The starting design was an 89-residue minibinder that laid two helices and their connecting loop against an Enterococcus PTS EIIB type-3 domain-containing protein.

Target: MSIQNVLLLQEHPFKWNSPPRILANILKGEFDSNHLRIKVADYQKLKQQKVSANLILIEPTAKYLKPHVERLYGNQAKVEVMELNAYTALNAPLLIQQIQENLT

Starting binder: SLSPAERRRRRRRLRRLKFDVKEVYTPRLKELKRRLAAAEAGEPDPGAPDLTEDDKRQRIKLLRIVIRAIERSARRARAEIRRLTRILG

Backbone model:
């Protein structure tokens, strides 16, 4: 019933064809759910404005950001690092499995 | 000997793999290798927050791991492209 907001977090400002953007597009196209909203943002955006999120998945190269993101958003979102193999192989099924495990 | 439907499915997969190699893996590897070289040289990264010395070491380690993993994914994708190209003739 409730909308779950999932944020895929990049270390740097958005670029076309980044793995998080590609994965977000695959999930939107192949996992059509009224319960799940997938967003992509970079860390500077999180610092500058409040972004709505229930789960934040940090790209693996930015794992060091986890405690910083938890300080900003830990009271409203679960913060995890994106599964390495989902990121490196563009494995959307693995990513959706990770999302589902962390939202339930 | 492939059915028309199977041939269409194989062509879609081939197009996707070609896109992944050309537009995702290759440019991402170039960018990550640039970031690794900058990090190893001690250069500040304007997109990264102030890093502790432990954060800097961990970031370099992760960059190396991710680069190697993407290289493996790209190699597998190229091999599958060759296989599908032969099948589709």
């Amino acid at each position: 019933m409730s909308i779950q907001n999932v944020l895929l977090l990049q270390e740097h400002p958005f670029k076309w064809n980044s793995p998080p953007r590609i994965l977000a597009n695959i999930l939107k196209g192949e996992f059509d759910s009224n319960h799940l909203r997938i967003k992509v943002a970079d860390y500077q955006k999180l610092k500058q404005q409040k972004v709505s999120a229930n789960l934040i998945l940090i790209e693996p190269t930015a794992k060091y950001l986890k405690p910083h993101v938890e300080r900003l958003y830990g009271n409203q979102a679960k913060v995890e690092v994106m599964e390495l193999n989902a990121y490196t192989a563009l494995n959307a099924p693995l990513l959706i499995q990770q999302i589902q495990e962390n939202l339930t | 000997s492939l059915s028309p439907a199977e041939r269409r499915r194989r062509r879609r997969r081939l197009r996707r793999l070609k896109f992944d190699v050309k537009e995702v893996y290759t440019p991402r590897l170039k960018e990550l290798k640039r970031r690794l070289a900058a990090a190893e040289a001690g250069e500040p990264d304007p997109g990264a927050p102030d890093l502790t010395e432990d954060d800097k070491r961990q970031r370099i380690k992760l960059l190396r791991i991710v680069i190697r993993a993407i290289e493996r994914s790209a190699r597998r994708a190229r091999a599958e492209i060759r296989r599908l190209t032969r099948i589709l003739g």

All structures and binding outcomes here are predictions, with no measurements behind them.

On the binder's first helix, F19 and V24 leaned on target I22, Y25 hydrogen-bonded to the target's A89 backbone, R28 lay against target P19, and R35 paired with target E11. The loop and early second helix gathered around target Y64. Further along, V66 sat on target T61 and Y87, while A69, I70 and S73 met target T88. Each step made swaps in the parent, the best binder so far, and was judged against it.

The first step made two swaps, A to E at position 48 and V to L at position 66. Under these, predicted affinity fell sharply. The binder could no longer be placed with confidence. Glutamate may have been repelled by nearby target E11, or leucine may have crowded target T61 and Y87.

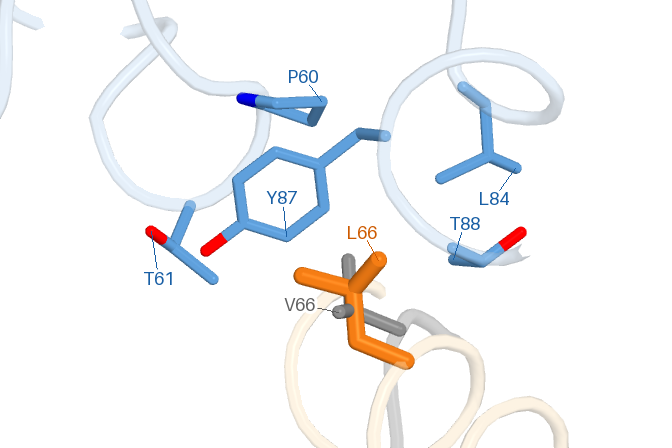
V to L at position 66 near target T61, Y87 and T88, with the old side chain gray, the new one orange and target residues blue. Each close-up shows one of several predicted models, with close polar atoms joined by dashes; the discussion ignores those that don't recur across predictions.

Per the model, R to Q at position 16 with L to V at position 63 probably left affinity unchanged. R16 had only grazed target I22 and I26, and glutamine made no lasting contact. Valine still reached target T61, so a shorter hydrophobic side chain seemed sufficient there. The parent was kept.

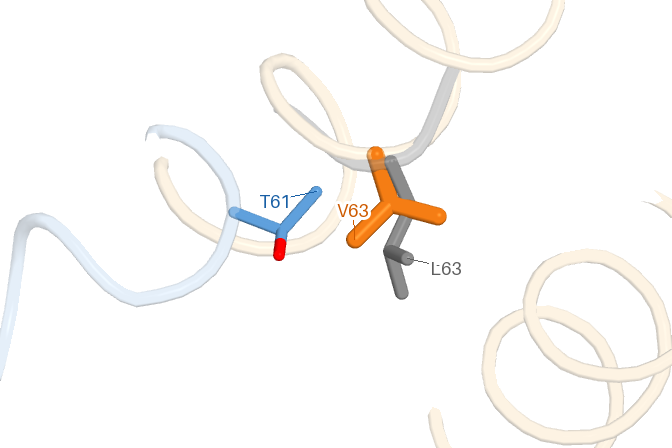
L to V at position 63, beside target T61.

Next came F to I at position 19 and D to T at position 55: predicted binding deteriorated badly. F19 had rested on target I22 and D55 on target Y64, and the variant found no reliable pose. Both new residues are β-branched and less suited to helices, which may have contributed.

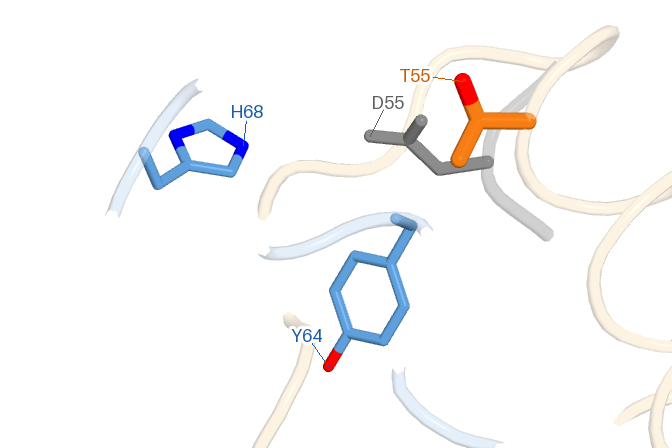
D to T at position 55, with target Y64 and H68.

Under Q to Y at position 58 and V to E at position 66, computed affinity dropped steeply. No convincing complex emerged. Q58 had merely brushed target K63, whereas V66 was packed on target T61 and Y87, where burying a carboxylate would plausibly be costly.

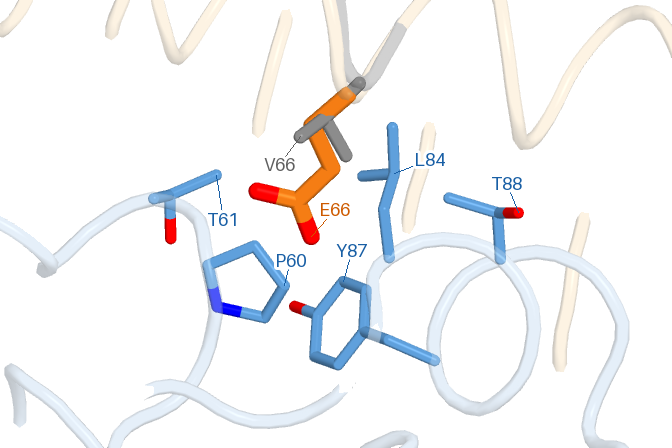
V to E at position 66, laid onto the parent's pose near target T61, Y87 and T88.

The model suggested that R to F at position 16 with E to L at position 23 greatly lowered affinity. The pose became uncertain. The old residues had only skimmed the target, R16 at I22 and I26 and E23 at N17, so their contacts did not explain the loss.

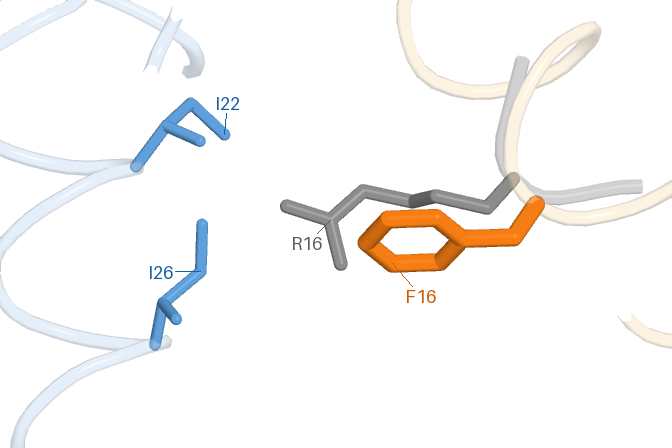
R to F at position 16, superposed on the parent's pose beside target I22 and I26.

R to F at position 16 was then paired with E to D at position 31: modelled binding was again far weaker. There was no dependable pose, although E31 had held no steady contact to lose. Suspicion fell on the shared phenylalanine, but it was never tested alone.

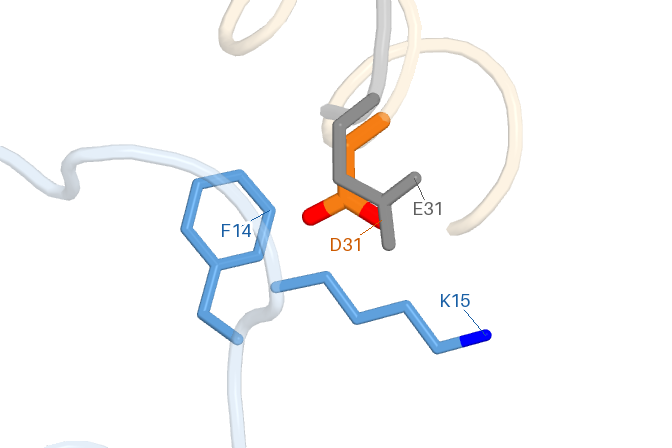
E to D at position 31, near target F14 and K15.

With R to E at position 35 and A to V at position 69, predicted affinity moved downward. The placement was unresolved. R35 had formed a salt bridge to target E11 and a hydrogen bond to target H12, so reversing its charge probably turned attraction into repulsion. The change at A69, against target T88, could not be judged separately.

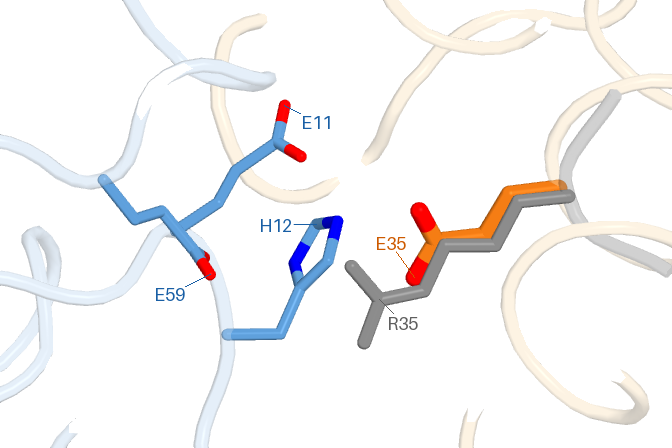
R to E at position 35, with target E11, H12 and E59.

Per the model, F to R at position 19 and I to S at position 65 probably lowered affinity. Again no pose was trustworthy. A charged residue had replaced the ring on target I22, and a small polar one the isoleucine near target L84, so lost hydrophobic surface was a reasonable explanation.

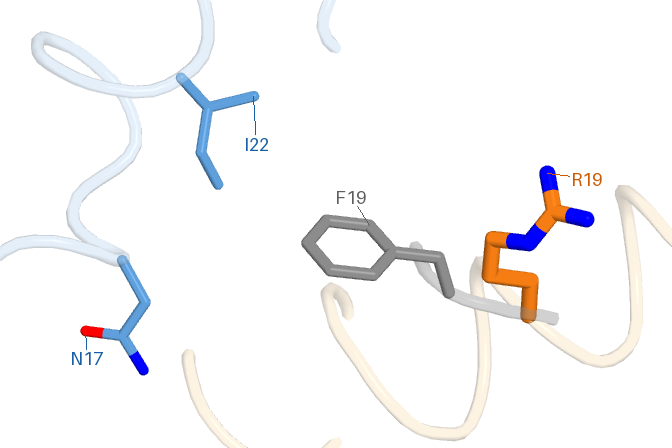
F to R at position 19, near target N17 and I22.

Then came Y to M at position 25 and V to M at position 66: predicted binding deteriorated severely. The binder had no well-defined seat. Methionine could not reproduce the hydrogen bond from Y25 to the target's A89 backbone, and it was longer than the valine on target T61 and Y87. Leucine, glutamate and methionine at 66 had now all accompanied large losses, hinting at a snug site, though each had a partner swap.

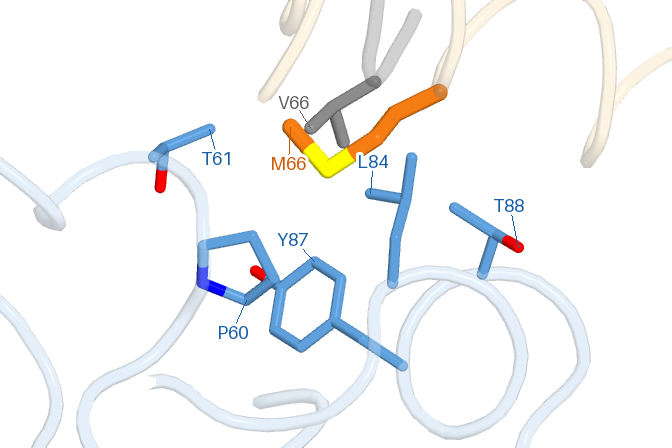
V to M at position 66, near target T61, Y87 and T88.

Under Y to W at position 25 and R to Y at position 28, predicted affinity rose sharply. Tryptophan gave up the backbone hydrogen bond but spread across target T88, A89 and L90. Where R28 had packed only on target P19, tyrosine fitted among target F14, S18, P19 and Y87 and hydrogen-bonded to target E59 and Y87. Broader aromatic packing with a well-placed hydroxyl probably outweighed the losses, which included binder V24's contact with target L90 and R35's hydrogen bond to target H12. The pair shared the credit, and this design became the parent.

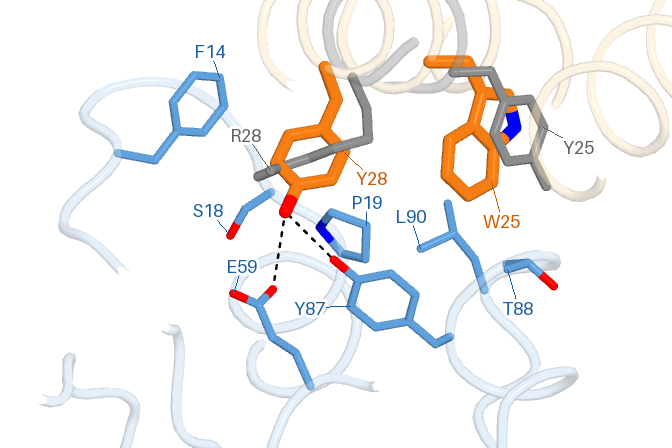
R to Y at position 28 and Y to W at position 25, among target F14, P19, E59, Y87, T88 and L90.

By the model's estimate, D to A at position 45 with Q to D at position 58 did not alter affinity. Alanine removed a negative charge near target E11 but also a hydrogen bond to target H12, perhaps an even trade. Position 58 lost only glancing contacts, and binder R35 gained a salt bridge to target E59. The parent stayed.

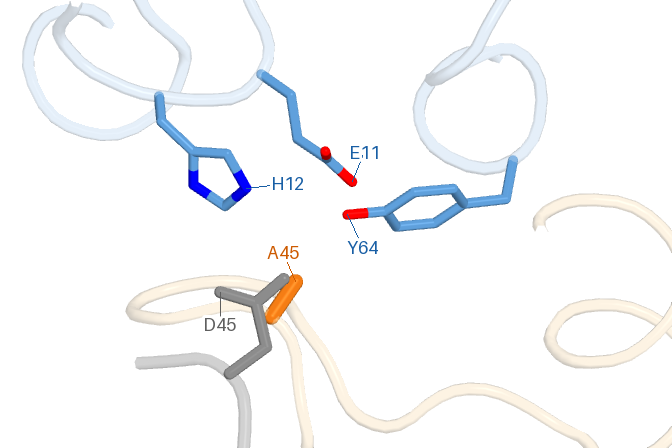
D to A at position 45, with target E11, H12 and Y64.

The next swaps were R to A at position 16 and E to Y at position 23: computed binding weakened. In this parent R16 packed on target I26, which alanine could not reach, while tyrosine did no more than glutamate at target N17. The lost packing may have mattered, although glutamine had been tolerated at 16 earlier.

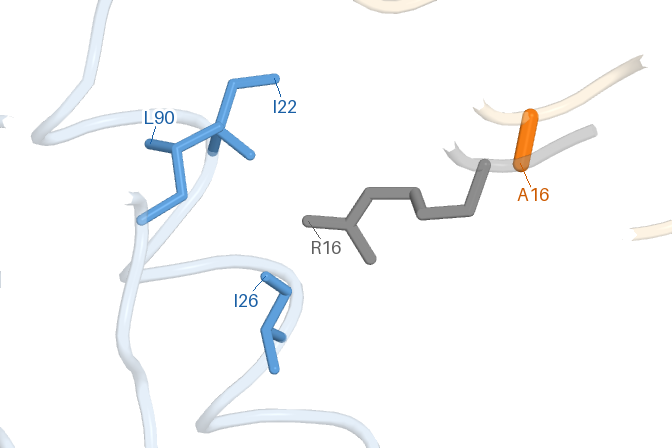
R to A at position 16, near target I22, I26 and L90.

Under Y to W at position 28 and S to G at position 73, predicted affinity declined. Tryptophan packed on target P19, Y87 and T88 but lost target F14 and S18, along with the hydrogen bonds to target E59 and Y87. Glycine gave up serine's bond to the target's T88 backbone. Both swaps removed a bonded hydroxyl, and either could have been responsible.

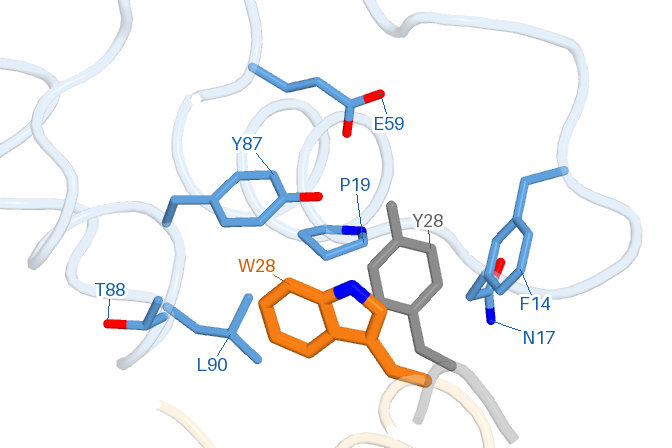
Y to W at position 28, among target F14, P19, E59, Y87 and T88.

Per the model, R to M at position 35 with S to E at position 73 probably cut affinity heavily. No credible pose remained. R35 had lain on target H12, and methionine removed its positive charge from an acidic neighborhood. Glutamate, unlike serine, could not donate a side-chain hydrogen bond to the target's T88 backbone.

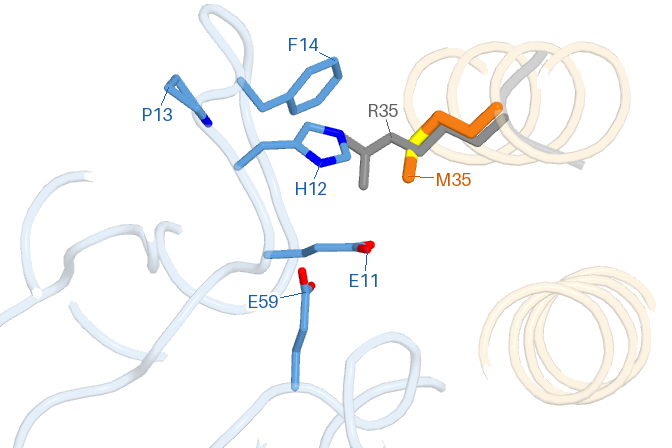
R to M at position 35, near target E11, H12, F14 and E59.

L to H at position 17 came with A to K at position 38: predicted binding improved over the parent. Neither position held a steady target contact before or after. Elsewhere, binder Q58 settled on target K63 and binder V66 reached target T88. The effect was presumably indirect, and the contacts did not reveal its cause. Both swaps were carried forward in the new parent.

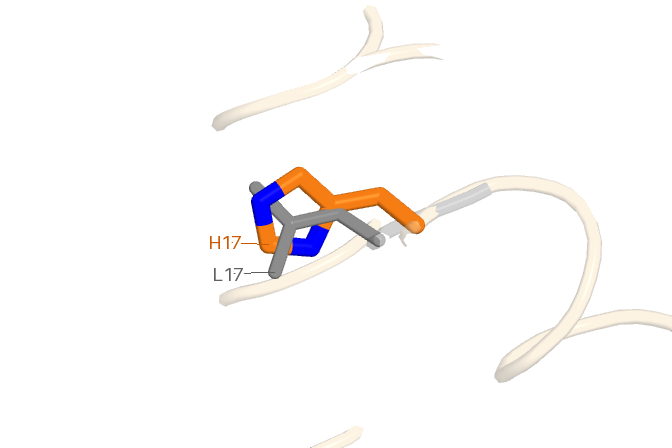
L to H at position 17, with no target residue close enough to draw.

With G to A at position 47 and Q to N at position 58, modelled affinity went down. The G47 backbone had hydrogen-bonded to target Q44. Alanine met target H12 instead, and binder P49 came off target Y43, Y64 and L65, suggesting that the loop's shape depended on glycine's flexibility. Asparagine also lost glutamine's packing on target K63.

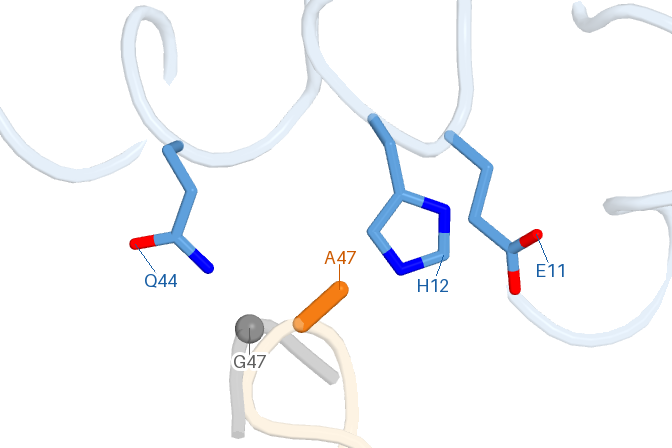
G to A at position 47, with target E11, H12 and Q44.

The model indicated that R to K at position 59 with S to H at position 73 probably reduced affinity. Lysine kept the salt bridge to target E11 but lost the packing on target Y64. Histidine kept the bond to the target's T88 backbone, yet binder F19 and V24 left target I22, and W25 left target T88. The larger residue may have nudged the first helix away.

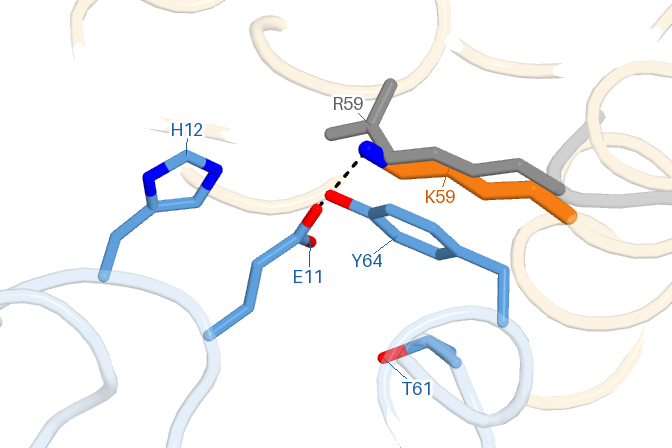
R to K at position 59, with target E11, H12, T61 and Y64.

R to K at position 59 was also tried with A to Y at position 69: predicted binding held steady. Lysine again kept target E11 and lost target Y64, while tyrosine extended alanine's contact with target T88 to include L84. Either lysine cost little, pointing to histidine in the previous step, or tyrosine compensated for it. The parent was retained.

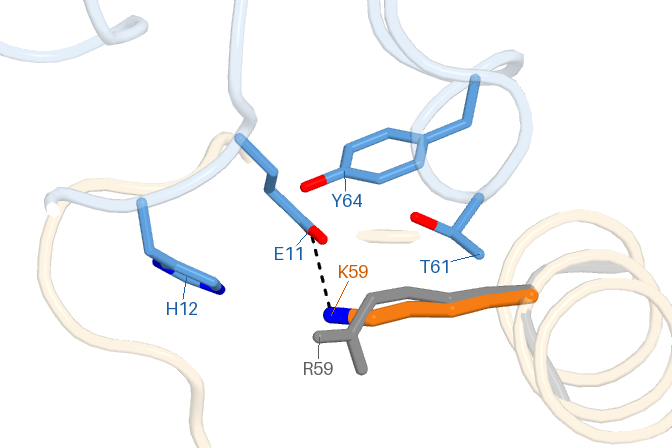
R to K at position 59, beside target E11 and Y64.

Under E to F at position 23 and L to H at position 51, computed affinity decreased. Phenylalanine, like glutamate, only grazed target N17. Histidine stayed on target Y64, though as a more polar partner than leucine, and binder Q58 slipped off target K63. These modest changes left the cause uncertain.

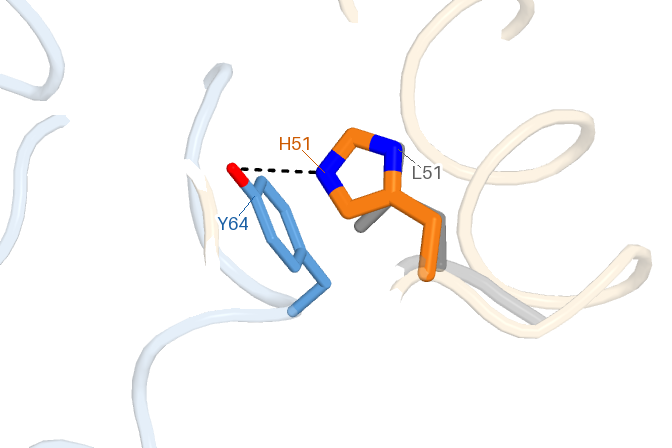
L to H at position 51, against target Y64.

The best design overall carried L to H at position 17, Y to W at 25, R to Y at 28 and A to K at 38. It was predicted to bind far better than the start, with a confidently modelled interface.

Final binder: SLSPAERRRRRRRLRRHKFDVKEVWTPYLKELKRRLAKAEAGEPDPGAPDLTEDDKRQRIKLLRIVIRAIERSARRARAEIRRLTRILG

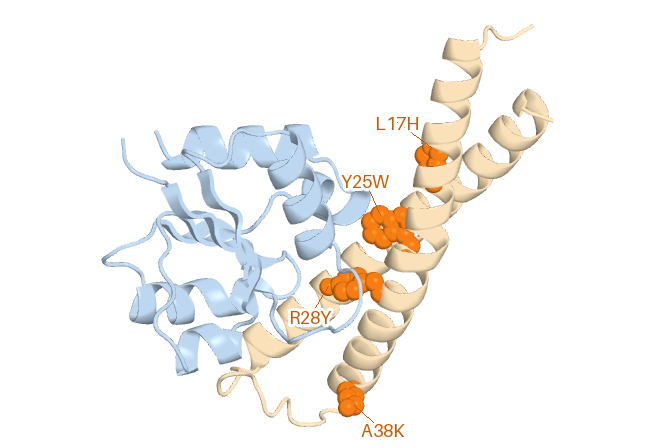
The final complex, with the target pale blue, the binder pale orange and the side chains changed from the start as orange spheres.

Since swaps always came in pairs, each preference is an inference. The predictions favored aromatics on the binder's first helix: tryptophan at 25 over target T88 and L90, tyrosine at 28 packing on target F14 and P19 and bonding to E59 and Y87, and phenylalanine at 19 on target I22. They favored positive charge at 35 and 59 facing target E11, and a loop with glycine at 47 that set P49 and L51 against target Y64. On the second helix they favored a compact valine at 66 and a small hydrogen-bond donor at 73 for the target's T88 backbone, with some latitude at 63 and 69. They argued against longer or charged side chains at 66, losing arginine at 35, phenylalanine at 16 and large hydrophobic residues at 23.